Substitutions in a minibinder designed against a bleomycin resistance protein

Target, a bleomycin resistance protein from unclassified Caldilineaceae: MTDTAKFLVSTCIVPCNDLPKSRDFYVDLGFEISYEQADYAILRKDDVSLHVTFSEGWYIDPKLNNTQIRIETDNVDALYAKCQELDIIHPNGPLALKPWGSKEFTILDPDNACIAFYQEMA

Starting minibinder, 69 residues: SNNAFVYFNQIRPLAREAARRAGERGDVDGLRALLRYIEELMSNENFAELQGDAEAVAREIRRRLEELS

Backbone model:
């Protein structure tokens, strides 16, 4: 028997200023609620899980939010069209083929957490 | 526009790793594409305060191109 251990998945925990507002944003994006309390939500879309956390007394200044997430998708074009309709595309991150081989775009959540969606093209 | 720093911080390591791999493969066309991408960012008003950081990446790419010439 081997003693090796395989890593299977990692999950991001995203801080927010307004739990219901952030929860609704991710639901509109296509996530479903697995669990929710006043200060914490667990969201899932396909094999991707994302948690949202609120901490009373800790304000996140949107101009200083450093949260960054990258999510691989099998259809970046369709997701981009949906995110354009939601008017959430990062002003510097419209859909483009990047020189590192992925087609990708970037969105901002309600507190300016930066989320890139990408699809490998090669 | 107000999140240009965070966007660039996500892009910078991707571009640097791509440049490293292209240099190891001798991929001159890939290095030139990366350099054009960085130079385009440097000309964008949204990234005005990131000029020095972007130029550091461009210099790294140019060094790798010189090593392959």
């Amino acid at each position: 028997m081997t003693d090796t251990a395989k890593f299977l998945v990692s999950t991001c925990i995203v801080p927010c200023n307004d739990l219901p507002k952030s929860r609704d944003f991710y639901v509109d994006l296509g996530f479903e609620i697995s669990y929710e309390q006043a200060d914490y939500a667990i969201l899932r879309k396909d094999d991707v899980s994302l948690h949202v956390t609120f901490s009373e007394g800790w304000y996140i200044d949107p101009k200083l939010n450093n949260t960054q997430i990258r999510i691989e998708t099998d259809n970046v074009d369709a997701l981009y069209a949906k995110c354009q309709e939601l008017d959430i595309i990062h002003p510097n991150g419209p859909l483009a083929l990047k020189p590192w081989g992925s087609k990708e775009f970037t969105i901002l959540d309600p507190d300016n957490a930066c989320i890139a969606f990408y699809q490998e093209m090669a | 526009s107000n999140n240009a720093f965070v966007y660039f911080n996500q892009i910078r390591p991707l571009a640097r790793e791509a440049a490293r791999r292209a240099g190891e493969r001798g991929d001159v066309d890939g290095l030139r594409a990366l350099l054009r991408y960085i130079e385009e960012l440097m000309s964008n008003e949204n990234f005005a305060e990131l000029q020095g950081d972007a130029e550091a990446v461009a210099r790294e790419i140019r060094r790798r191109l010189e090593e392959l010439s």

The site comprised target strand residues, including Gln68, Arg70, Thr106, Leu108 and Cys114, and loops bearing Pro62 to Thr67, His90, Asn92, Pro99 and Trp100. The binder's first helix lay across it, supported by the second helix and a loop. All structures and effects described here are model predictions, untested by experiment.

Each round modified the reference, the best design so far. Substituted residues belong to the binder and their contact partners to the target.

Round 1 combined A15G, A33L and Y37H. Ala15 grazed Trp100 and Ala33 grazed Pro99, while Tyr37 lay against both and hydrogen-bonded to Lys98. The predicted effect was unfavorable, and the starting design remained the reference. No reliable binding mode emerged; glycine may have loosened the helix, or histidine covered the target loop less well.

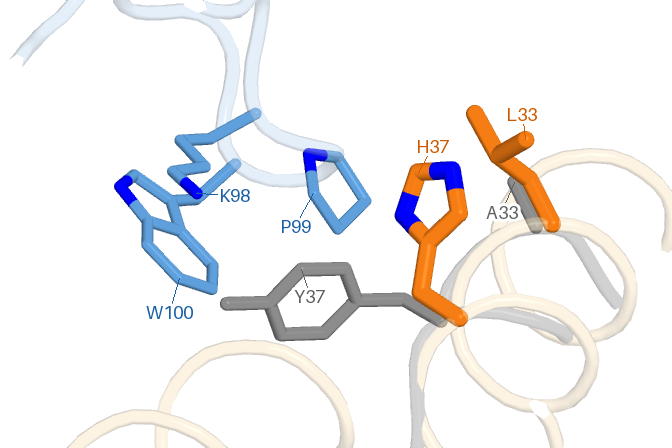
Y37H and A33L near target Lys98, Pro99 and Trp100, with old side chains gray, new ones orange and target residues blue. Here and below, any dashes link polar atoms that lie close in one sampled model; the text follows the consensus of the predictions, so the two can differ.

Round 2 introduced N2H and I11H. Asn2 only brushed Lys63 and Asn112, and Ile11 rested on Trp100. The variant was modelled as an improved binder and became the reference. His2 lay against Lys63 and Leu64 and hydrogen-bonded to Asn66 and the backbone of Leu64 and Asn65, while His11 still met Trp100. Anchoring this polar loop probably outweighed the contacts lost by binder Tyr37 with Lys98 and binder Asn46 with Asn92.

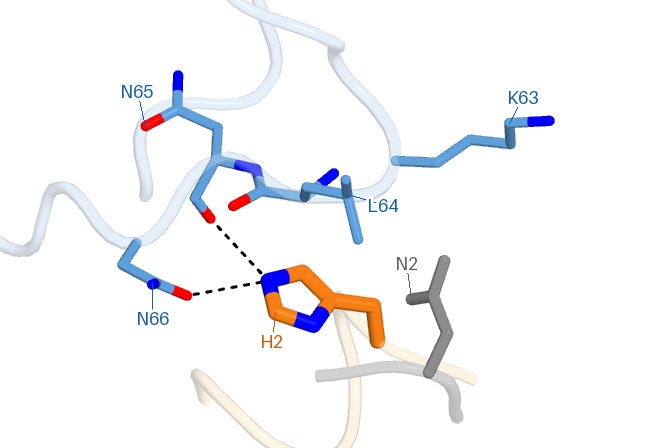
N2H beside target Lys63, Leu64, Asn65 and Asn66.

Round 3 made A4V, Y7E and F8M. Ala4 skimmed His90 and Asn92, and Phe8 contacted Asn92. Tyr7 sat among His90, Asn92, Gly93 and Thr106, hydrogen-bonding to Lys98 and the Asn92 backbone. The variant was predicted to perform far worse than the reference and was dropped. It could not be placed reliably, possibly because burying glutamate's charge was costly.

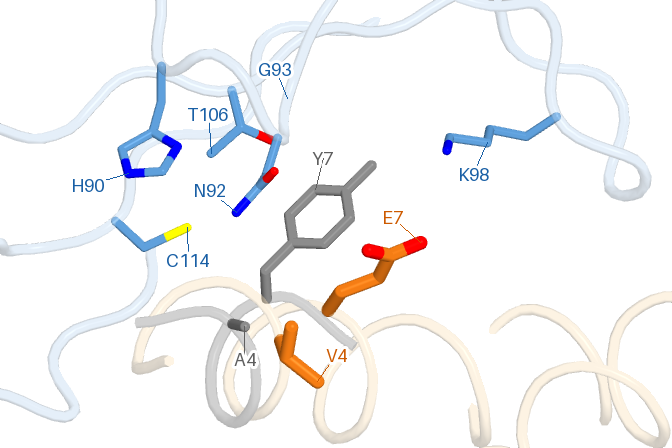
Y7E and A4V near target His90, Asn92, Lys98 and Thr106.

Round 4 paired Q10S with H11F. Gln10 hydrogen-bonded to Arg70, and His11 leaned on Trp100. The computed effect was strongly unfavorable, and neither was kept. The complex was poorly defined; serine may have been too short to reach the target strands, or phenylalanine too bulky beside Trp100.

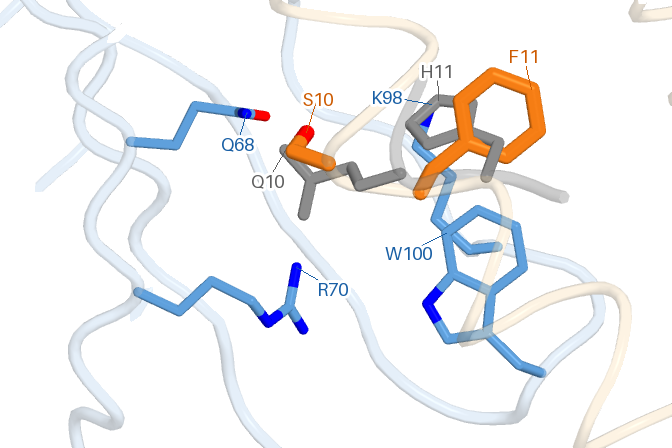
Q10S and H11F near target Gln68, Arg70 and Trp100.

Round 5 tried H11Y and L34N, at residues touching Trp100 and Pro99, respectively. The variant behaved in the model as a compromised binder and was set aside. Its placement was uncertain. A larger ring may again have crowded position 11, and polar asparagine is a poor partner for proline's hydrocarbon ring.

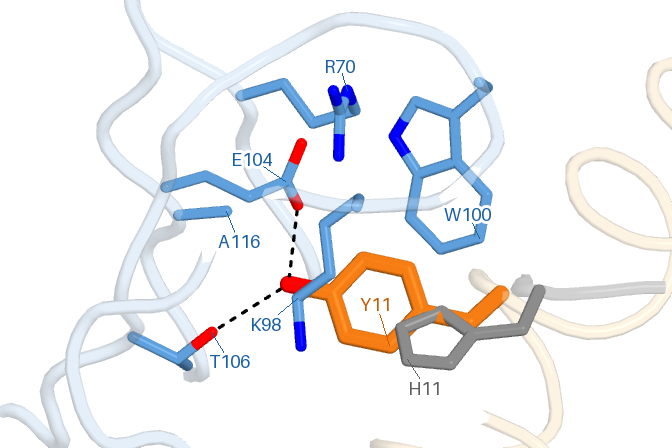
H11Y near target Arg70, Trp100 and Glu104.

Round 6 combined N3P, Q10M and N46D. Asn3 contacted Leu108 and Asn112 and made a backbone hydrogen bond with His90. Gln10 bonded to Arg70, while Asn46 had no lasting partner. The variant was predicted to outperform the reference and replaced it. Pro3 kept the backbone bond and nestled against His90 and Leu108, Met10 spread across Gln68, Arg70, Cys114 and Ala116, and Asp46 hydrogen-bonded to Asn92. Binder His11 also bonded to Glu104 and Ala15 settled on Trp100, although Phe8 left Asn92. Broader nonpolar coverage plausibly helped, as may proline's fit at the start of a helix.

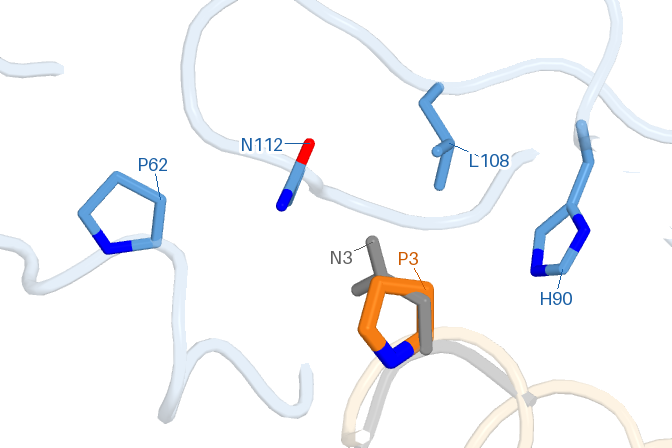
N3P near target Pro62, His90, Leu108 and Asn112.

Round 7 introduced Y7A, Y37W and D46I. Tyr7 occupied its place between His90 and Thr106, Tyr37 covered Pro99 and Trp100, and Asp46 bonded to Asn92. The predicted effect was unfavorable, so the reference stood. Trp37 kept both partners, but Ala7 made no persistent contact, Ile46 touched Asn92 without a hydrogen bond, and binder Phe47 lost Asn92. Weaker engagement around Asn92 was the likely cost.

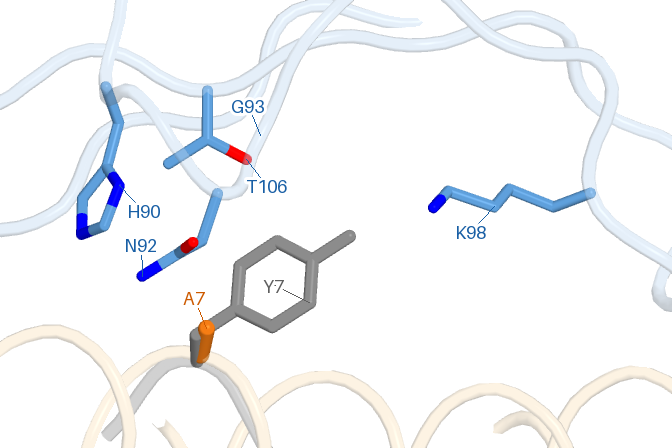
Y7A near target His90, Asn92, Gly93 and Thr106.

Round 8 made V6T and A18L. Val6 rested on Gln68 and Cys114, and Ala18 on Trp100. The variant was modelled as a severely compromised binder and was discarded. No dependable complex formed. Threonine may have put a hydroxyl where a methyl fitted better, or leucine may have crowded Trp100.

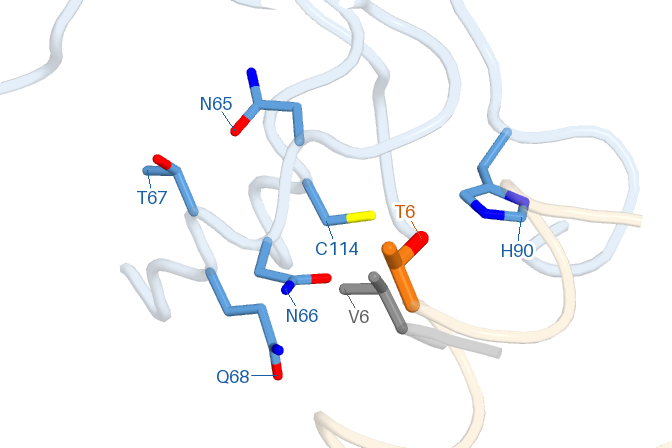
V6T near target Asn66, Gln68 and Cys114.

Round 9 paired Y7T with L14Y. Tyr7 contacted His90, Asn92, Gly93, Lys98 and Thr106, and Leu14 lay on Trp100. Predicted performance fell far below the reference, which was retained. The binding mode was unresolved; threonine, like alanine, may have been too short at position 7, while tyrosine added bulk beside Trp100.

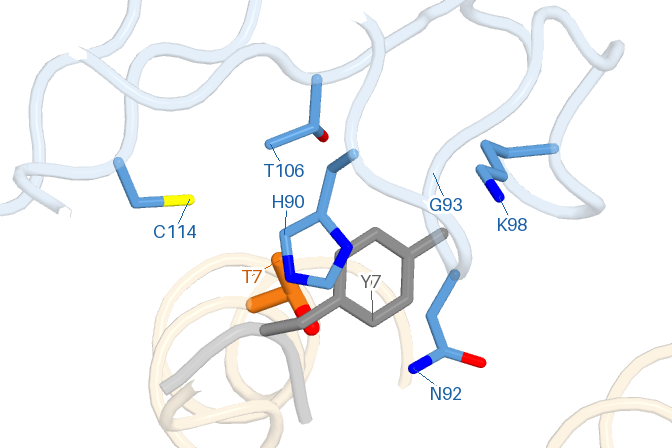
Y7T near target His90, Asn92 and Thr106.

Round 10 combined H2M, A33L and Y37L. His2 hydrogen-bonded along the loop from Lys63 to Asn66, Ala33 grazed Pro99, and Tyr37 covered Pro99 and Trp100. The computed effect was strongly unfavorable, and all were dropped. No credible arrangement emerged. Methionine could not supply histidine's hydrogen bonds, and losing the ring at position 37 may have added to the cost.

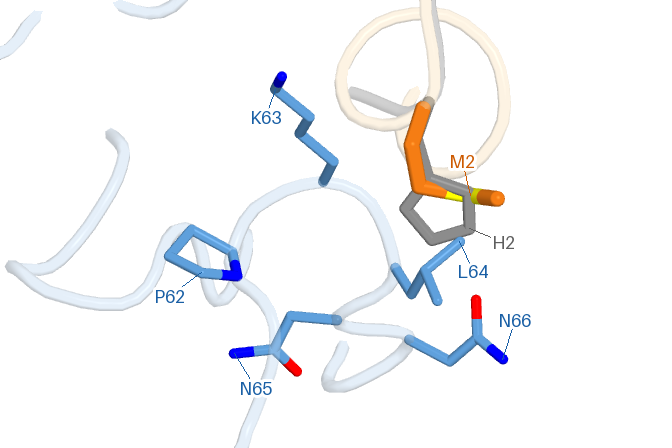
H2M beside target Pro62 to Asn66.

Round 11 tried H2Q, A4N and D46H. His2 held the Lys63 loop, Ala4 skimmed His90 and Asn92, and Asp46 bonded to Asn92. The variant behaved computationally as a badly compromised binder and was not kept. It lacked a reliable position on the target. Glutamine can hydrogen-bond, so histidine's shape may also matter, although either accompanying substitution could have been responsible.

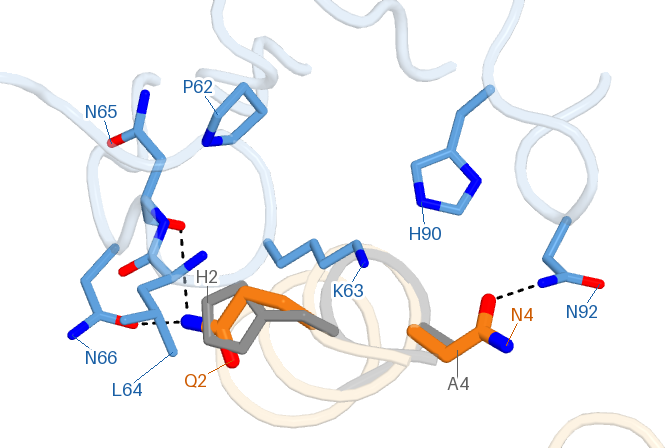
H2Q and A4N near target Lys63 to Asn66, His90 and Asn92.

Round 12 introduced A4Q and L34Y. Ala4 lay at the edge of His90 and Asn92, and Leu34 met Pro99. The variant was predicted to perform far worse than the reference and was abandoned. Its placement was again uncertain, perhaps because one or both larger side chains lacked room.

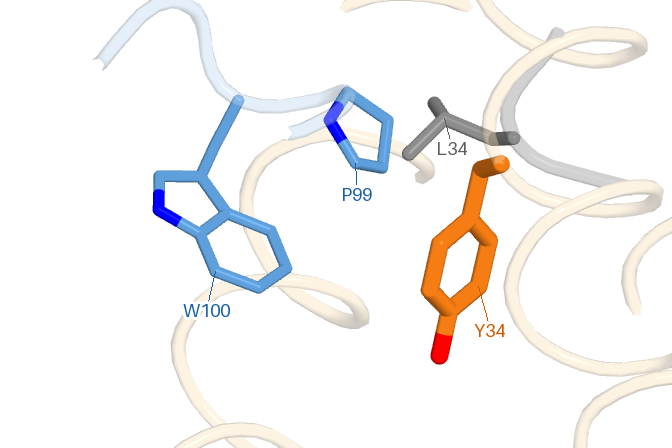
L34Y near target Pro99 and Trp100.

Round 13 paired Y7L with L50V. Tyr7 sat against His90, Asn92, Gly93 and Thr106 and bonded to Lys98 and the Asn92 backbone, while loop residue Leu50 had no regular partner. The predicted effect was favorable, and the variant became the reference. Leu7 kept His90, Asn92 and Thr106 without the hydrogen bonds, Val50 remained unengaged, and binder His11 lost its bond to Glu104. Position 7 thus seemed to need nonpolar bulk, which glutamate, alanine and threonine lacked, more than hydrogen bonding.

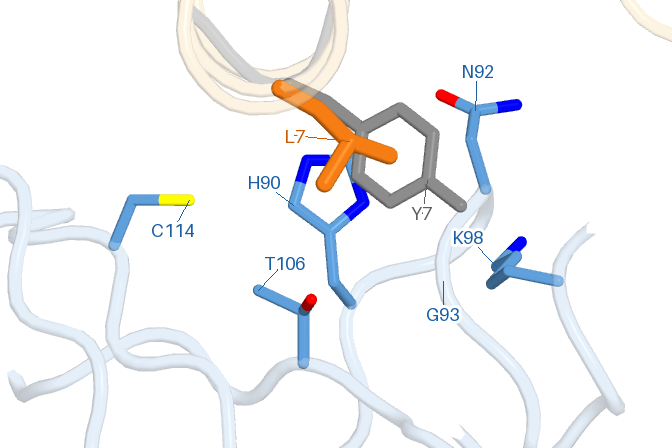
Y7L near target His90, Asn92, Lys98 and Thr106.

Round 14 made L34M, Y37H and F47L. Leu34 touched Pro99, Tyr37 touched Pro99 and Trp100, and Phe47 touched Asn92. The variant was modelled as a much poorer binder and was discarded. Met34 and His37 reached only Pro99, Leu47 scarcely met Asn92, and binder Asp46 lost Asn92 altogether. The smaller side chains at positions 37 and 47 probably left both target loops less well covered.

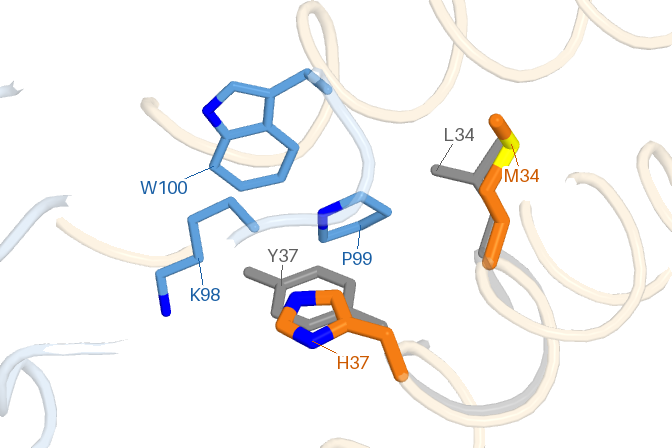
Y37H and L34M near target Lys98, Pro99 and Trp100.

Round 15 combined P3I, V6I and N44D. Pro3 lay against His90 and Leu108, Val6 against Gln68 and Cys114, and Asn44 brushed Asn92. Predicted performance was far below the reference, which stayed in place. Both isoleucines kept these partners and Ile3 added Asn92, while Asp44 disengaged. Binder His11 regained Glu104, but Leu7 lost His90 and Met10 lost Gln68 and Cys114, suggesting that the added bulk displaced the helix.

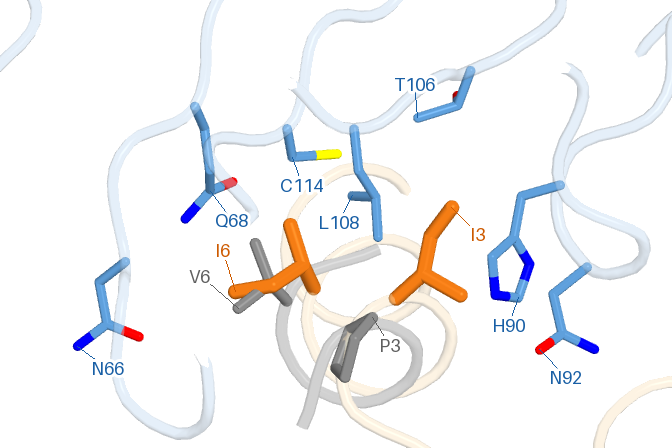
V6I and P3I near target Gln68, His90, Leu108 and Cys114.

Round 16 introduced L34V, E40G and E67A. Leu34 contacted Pro99, whereas the glutamates, in the second and third helices, had no lasting partners. The computed effect was favorable, and all were adopted. Val34 still met Pro99, and Gly40 and Ala67 remained unengaged, so the contacts did not explain the gain.

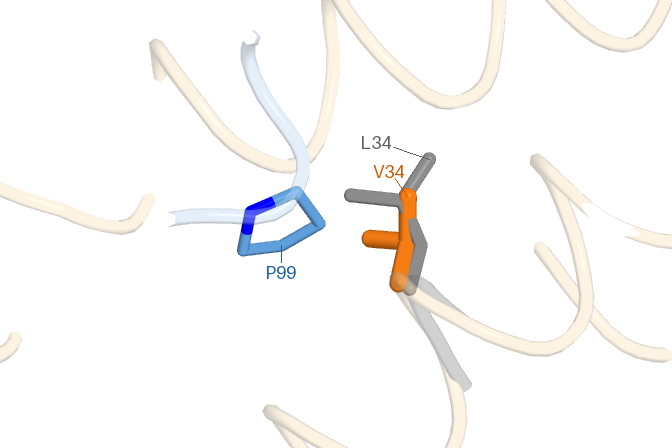
L34V beside target Pro99.

This variant was the best overall, with a confidently modelled interface and a far better predicted performance than the starting design. It carried N2H, N3P, Y7L, Q10M, I11H, L34V, E40G, N46D, L50V and E67A.

Final minibinder: SHPAFVLFNMHRPLAREAARRAGERGDVDGLRAVLRYIEGLMSNEDFAEVQGDAEAVAREIRRRLEALS

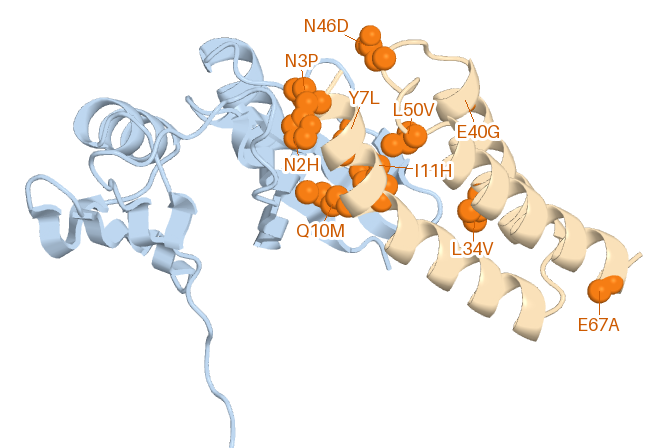
The final complex, with the target pale blue, the binder pale orange and side chains differing from the start as orange spheres.

Because no substitution was tested alone, individual preferences remain inferences. The predictions favored a first helix with histidine at position 2 to hydrogen-bond to the target's Lys63 to Asn66 loop, compact Pro3 and Val6 against Leu108 and Cys114, and larger nonpolar Leu7 and Met10 against His90, Thr106 and the neighboring strand residues. Target Trp100 and Pro99 were best enclosed by binder His11, Leu14, Ala15, Ala18, a small aliphatic residue at 34 and a large aromatic at 37. Target Asn92 suited a hydrogen-bonding Asp46 beside aromatic Phe47. The predictions argued against replacing His2, short or charged residues at 7, smaller residues at 37 or 47, and added bulk at 3, 4, 6, 11, 14, 18, 33 or 34.